Q: The target is a small CPxCG-related zinc finger protein from Haloferax, possibly just one domain of it.

Its sequence: MSKTSHPGHGRPGPEWRVSHRASRTDWSDTVERCAACRARVDMSEAHYQVLLERDIDKPGKITLERERVVFCDESCAAEWESTA

The starting minibinder, of 84 residues: GPPERLTVEVDESELSEAVVREDIRELVLWLLGHKGVTLSESIIQEVVEEAYRRIEGMSLREQLYYLLAQAQEAAYEMVKRLRQ

Where is the binding site?

A: Mostly on the target's strands. The binder's first strand pairs with the target from Ile62 to Arg66, while its first and third helices cover nearby side chains. All structures and binding changes here are computed predictions, not observations.

Q: In the binder's first helix, Leu27 rests against target Arg66, and His34 hydrogen-bonds to target Arg68. What does L27W/H34K do to affinity?

A: It reduces predicted affinity, so the start remains the current lead. The tryptophan reaches target Leu51, while the lysine loses the hydrogen bond and puts positive charge beside Arg68. Crowding or repulsion could be responsible.

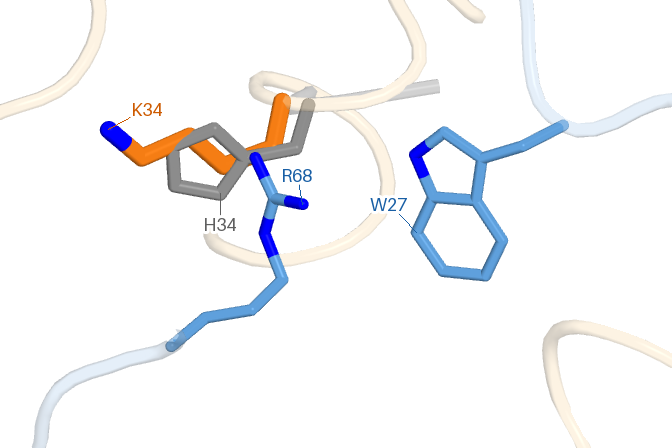
H34K near target Trp27 and Arg68, with the old side chain gray, the new one orange and target residues blue. In every panel, a dashed line is a polar contact in that particular model; the description keeps to bonds found in a majority of the models.

Q: Asp11, on the binder's strand, forms a salt bridge with target Lys61. Would D11P count as affinity-maturing?

A: No, predicted affinity stays flat, and it is not kept. Proline only grazes target Gly60 and Lys61, but binder Glu9 picks up a bridge to Lys61, perhaps compensating.

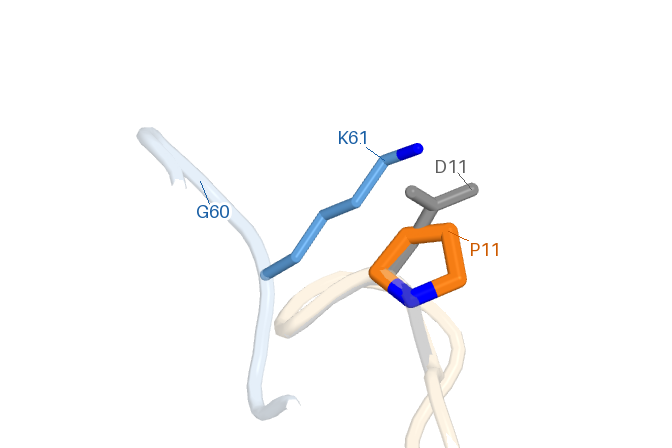
D11P beside target Gly60 and Lys61.

Q: Next to that bridging Asp11, binder Val10 pairs its backbone with target Ile62. Does V10S/D11W favour binding or disfavour it?

A: It strongly disfavours predicted binding and is dropped. The binder cannot be placed reliably, so contacts offer no explanation.

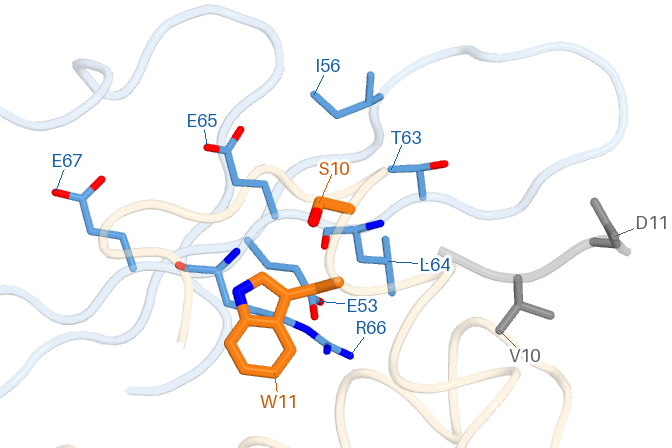
V10S/D11W laid onto the earlier design's pose, near target Thr63, Leu64 and Glu65.

Q: Leu67, in the binder's third helix, has no lasting contact with the target. True or false: L67S strengthens binding.

A: True, predicted binding improves, and this design becomes the current lead. Serine makes no stable contact either, so the interface does not explain the gain.

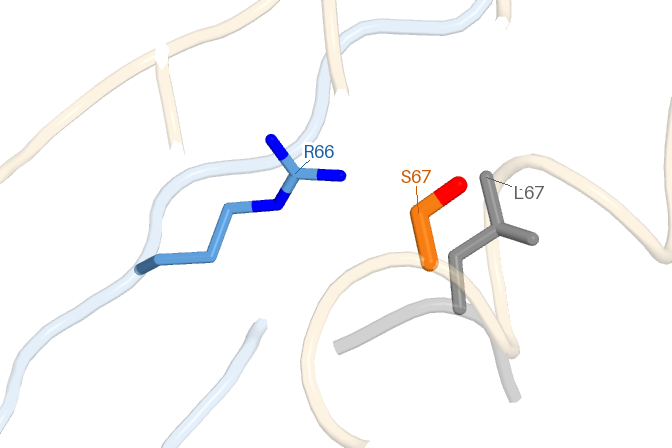
L67S with target Arg66.

Q: Neighbouring binder Leu68 lies against target Leu51, Glu53 and Arg66. Does L68A reduce affinity?

A: No, computed affinity is about the same, and leucine stays. Alanine scarcely reaches those residues, suggesting that bulk here is dispensable or that new contacts from the binder's first helix compensate.

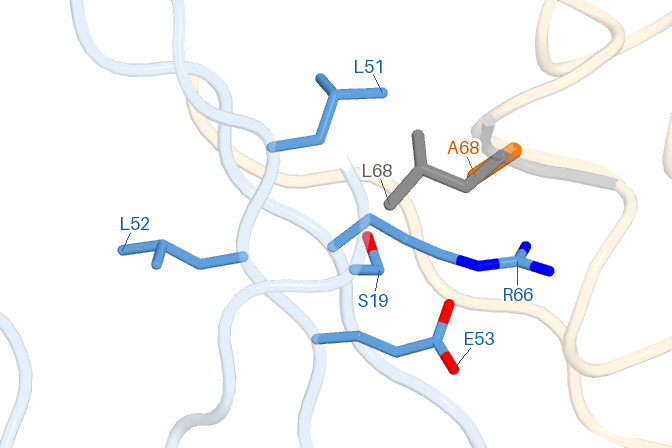
L68A with target Leu51, Glu53 and Arg66.

Q: Binder Ala69, in the same helix, touches target His20. What does A69Q do to affinity?

A: It leaves predicted affinity alone and is not adopted. Glutamine also sits against His20, its extra length apparently adding nothing.

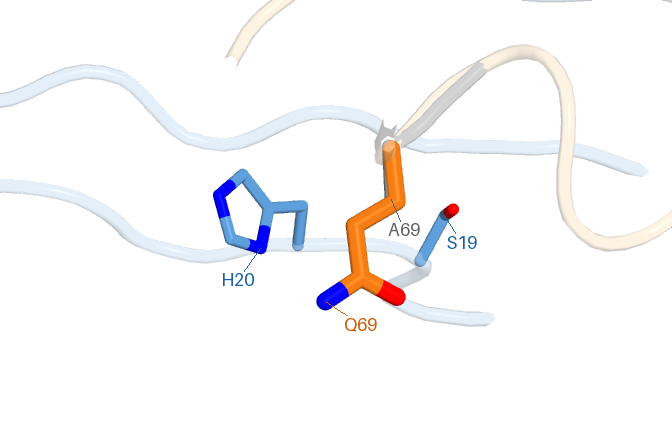
A69Q beside target Ser19 and His20.

Q: Back at binder Leu27, against target Arg66, would L27F be an affinity-maturing replacement?

A: No, it erodes predicted affinity severely, so leucine stays. Phenylalanine meets target Leu51 instead, and binder Trp30 also loses contact with Arg66. The rigid ring probably disturbs the fit around that arginine.

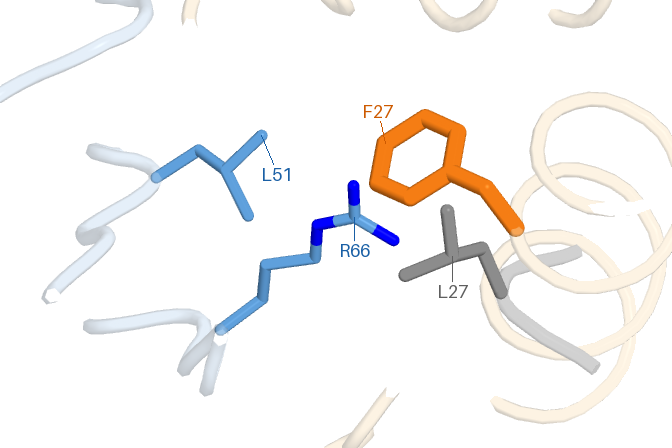
L27F with target Leu51 and Arg66.

Q: Binder Asp23, in the first helix, forms a salt bridge with target Arg66. Tyr76, in the third, lies against target Arg24 and Trp27 and hydrogen-bonds to Thr25. Does D23T/Y76F favour binding or disfavour it?

A: It heavily disfavours modelled binding and is set aside. Threonine hardly reaches Arg66, while phenylalanine keeps the packing but lacks the hydroxyl for bonding to Thr25. Either loss could matter, and this design cannot separate them.

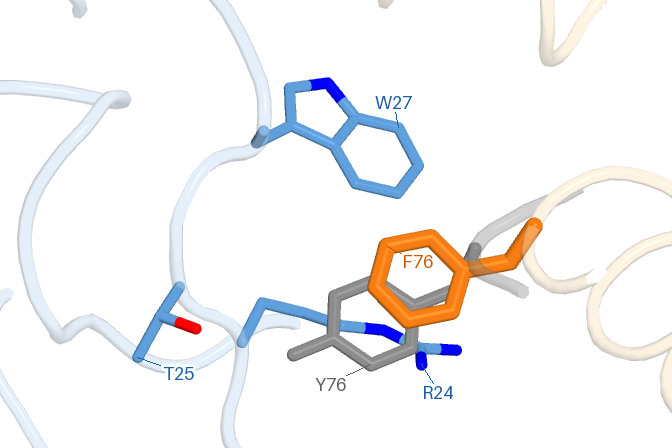
Y76F with target Arg24, Thr25 and Trp27.

Q: Take binder Tyr76 again, along with Val10, the backbone partner of target Ile62. True or false: V10Y/Y76L strengthens binding.

A: False; predicted binding is essentially unchanged, and the current lead stands. The new tyrosine preserves the backbone pairing, and leucine still covers target Arg24 and Trp27. The lost bonds to Thr25 may therefore be expendable.

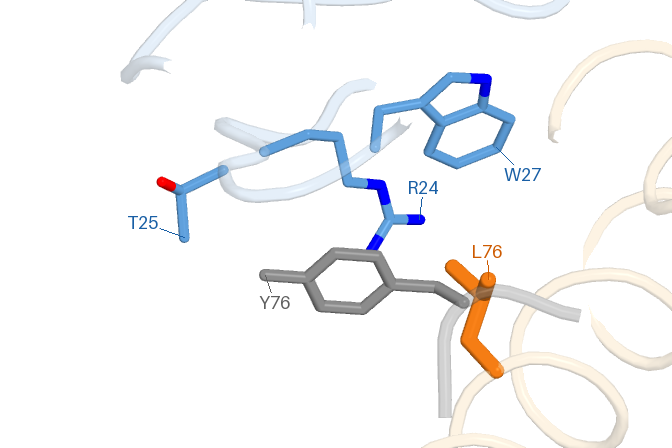
Y76L with target Arg24, Thr25 and Trp27.

Q: Binder Arg5, in a loop, touches target Trp16 and forms salt bridges with Glu65 and Glu67. Binder Glu73, in the third helix, bridges to target Arg24 and hydrogen-bonds to His20. Does R5N/E73Y reduce affinity?

A: Yes, predicted affinity falls, and neither replacement is kept. Asparagine hydrogen-bonds to Glu65, and tyrosine merely brushes Arg24. Losing the charge pairs is a plausible cause.

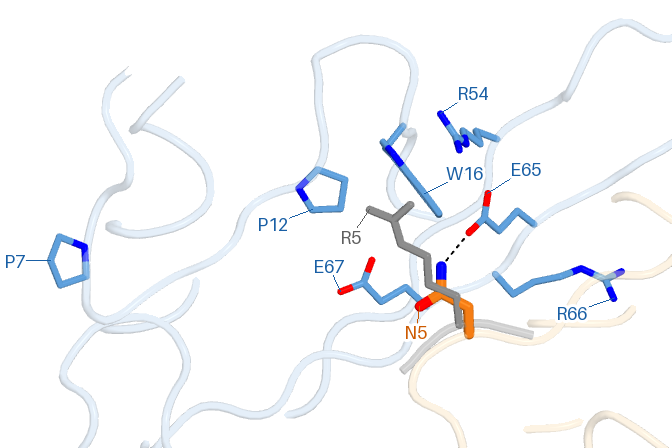
R5N with target Trp16, Arg54, Glu65 and Glu67.

Q: On the binder's strand, Leu6 pairs its backbone with target Arg66. Binder Lys35, in the first helix, touches target Thr30 in the current lead. What does L6I/K35M do to affinity?

A: It raises predicted affinity, and both replacements join L67S in the current lead. Isoleucine keeps the pairing, methionine settles against target Trp27, and binder His34 and Arg83 gain hydrogen bonds. Isoleucine's branching suits strands, and methionine suits an aromatic neighbour, so either may contribute.

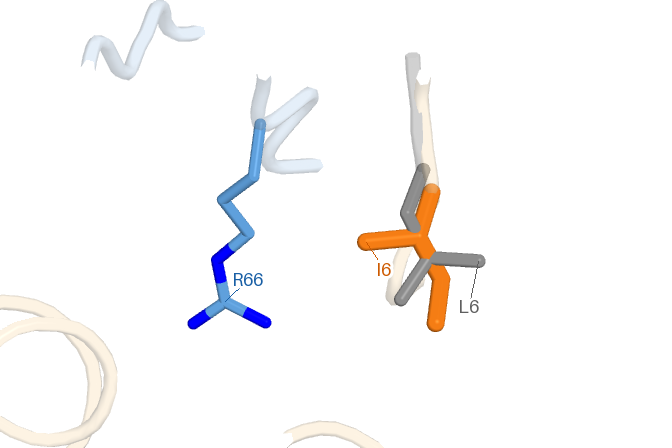
L6I beside target Arg66.

Q: Binder Leu27 still rests against target Arg66. Would L27E mature affinity?

A: No, it erodes computed affinity and is dropped, although glutamate forms salt bridges with target Lys3 and Arg66. Partly burying a charge may cost more than those bridges return. Taken with the aromatic replacements, this suggests a position suited to a medium-sized, nonpolar side chain.

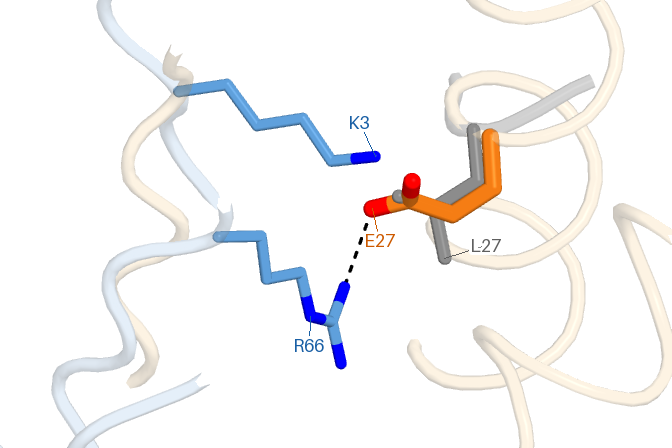
L27E with target Lys3 and Arg66.

Q: Val8, on the binder's strand, meets target Leu64 through both backbone pairing and packing. Does V8M favour binding or disfavour it?

A: Neither, by the predictions, so valine stays. Methionine keeps both interactions, which suggests there is room for a longer side chain but little reward.

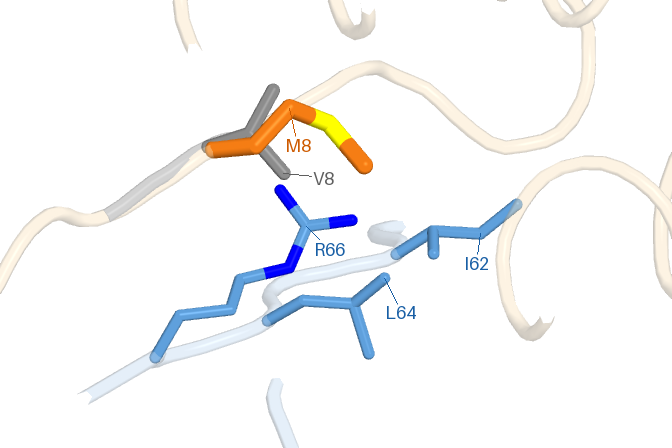
V8M with target Ile62, Leu64 and Arg66.

Q: Binder Glu12, in a loop, pairs its backbone with target Gly60 and lies along Lys61 and Ile62. Binder Arg61, in the third helix, also touches Ile62. True or false: E12R/R61K strengthens binding.

A: False; modelled binding hardly moves, and the current lead holds. Arginine keeps the loop's contacts and adds a hydrogen bond to target Lys61's backbone, while the new lysine only skims Ile62. Charge at position 12 seems unimportant, unless the effects cancel.

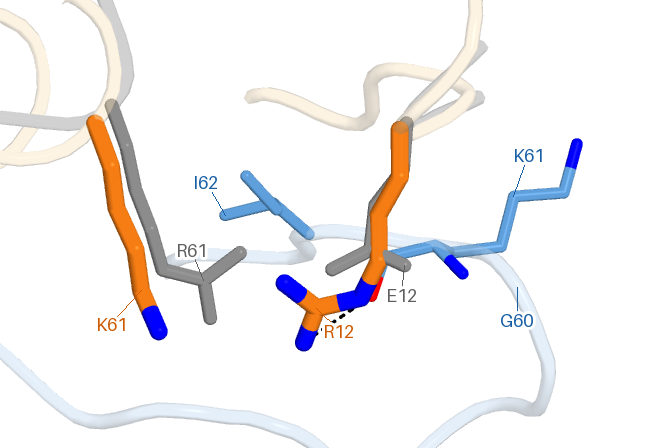
E12R/R61K with target Gly60, Lys61 and Ile62.

Q: Binder Glu4, in a loop, sits near the similarly charged target Glu67, and binder Tyr76 still contacts target Arg24, Thr25 and Trp27. Does E4Y/Y76Q reduce affinity?

A: No, expected affinity is about level, and the pair is not retained. The new tyrosine leans on Glu67, while glutamine keeps the packing but not the Thr25 bonds. Relief from repulsion might offset that loss, or both effects may be small.

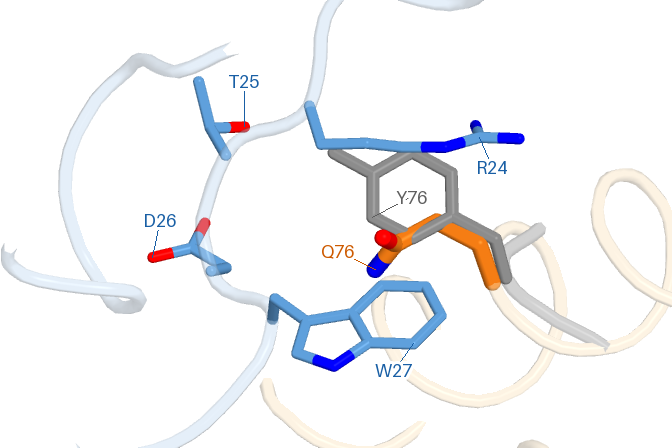
Y76Q with target Arg24, Thr25 and Trp27.

Q: Farther along the binder's third helix from Tyr76, Arg83 bridges to target Asp26 and hydrogen-bonds to the backbone there and at Trp27. What does Y76F/R83V do to affinity?

A: It leaves predicted affinity much as it is, so the current lead stays. Phenylalanine retains the packing without bonding to target Thr25, and valine makes no persistent contact. Since Y76F is tolerated here, losing binder Asp23 is the likelier cause of the large drop with D23T/Y76F.

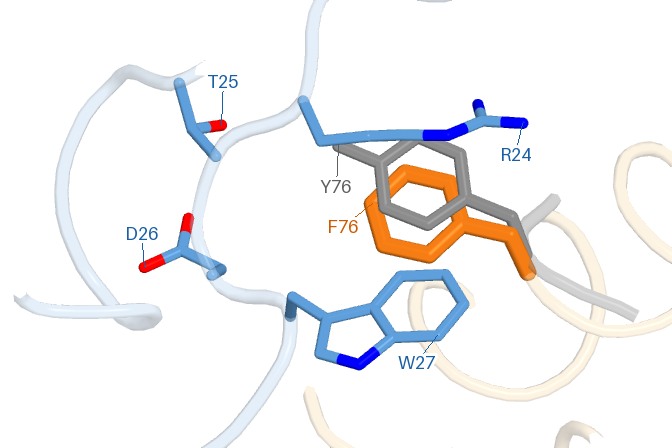
Y76F with target Arg24, Thr25, Asp26 and Trp27.

Q: Binder Glu12 runs along target Gly60 to Ile62, and binder Glu73 bonds with target His20 and Arg24. Would E12V/E73V be considered affinity-maturing?

A: No, computed affinity stays flat, and neither is carried forward. Val12 preserves the loop's contacts, while Val73 gives up the hydrogen bond and salt bridge. That tolerance points to binder Arg5 as the more important loss in R5N/E73Y, though no design isolates it.

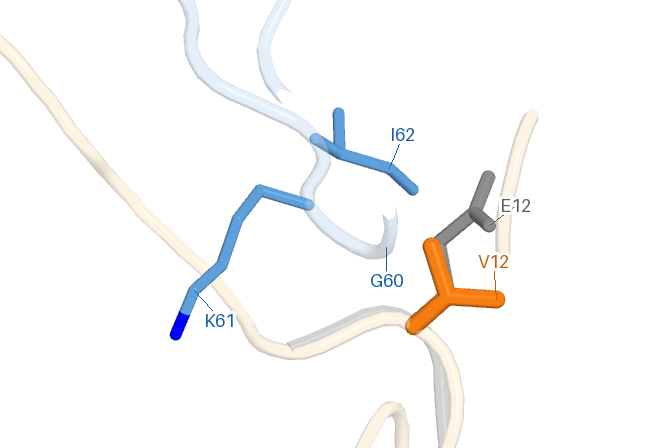
E12V with target Gly60, Lys61 and Ile62.

Q: Which design comes out best overall?

A: The one carrying L6I/K35M/L67S, which is predicted to bind far better than the start, with a confidently modelled interface.

Its sequence: GPPERITVEVDESELSEAVVREDIRELVLWLLGHMGVTLSESIIQEVVEEAYRRIEGMSLREQLYYSLAQAQEAAYEMVKRLRQ

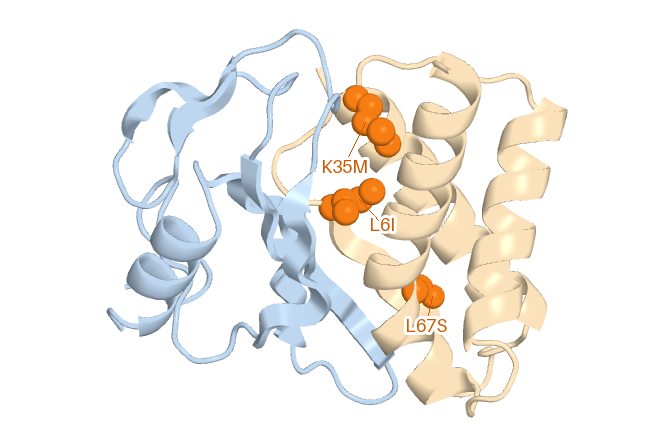
The whole final complex, with the target pale blue, the binder pale orange and side chains that differ from the start as orange spheres.

Q: What does this target want from a binder?

A: The predictions favour backbone pairing through binder positions 6, 8, 10 and 12 with target Arg66, Leu64, Ile62 and Gly60. Side chains there can vary while that pairing survives. Around target Arg66 the preferences look stricter: leucine at binder position 27 and probably an acidic residue at 23. Arginine at position 5 appears to suit target Glu65 and Glu67.

They also favour serine over leucine at binder position 67, and isoleucine at 6 together with methionine at 35, the latter against target Trp27. Position 76 accepts several side chains that cover target Arg24 and Trp27, with its hydrogen bonds seemingly optional.

They argue against aromatic or acidic residues at binder position 27, against V10S/D11W, and tentatively against lysine at 34 beside target Arg68. Extra salt bridges alone do not ensure better predicted binding.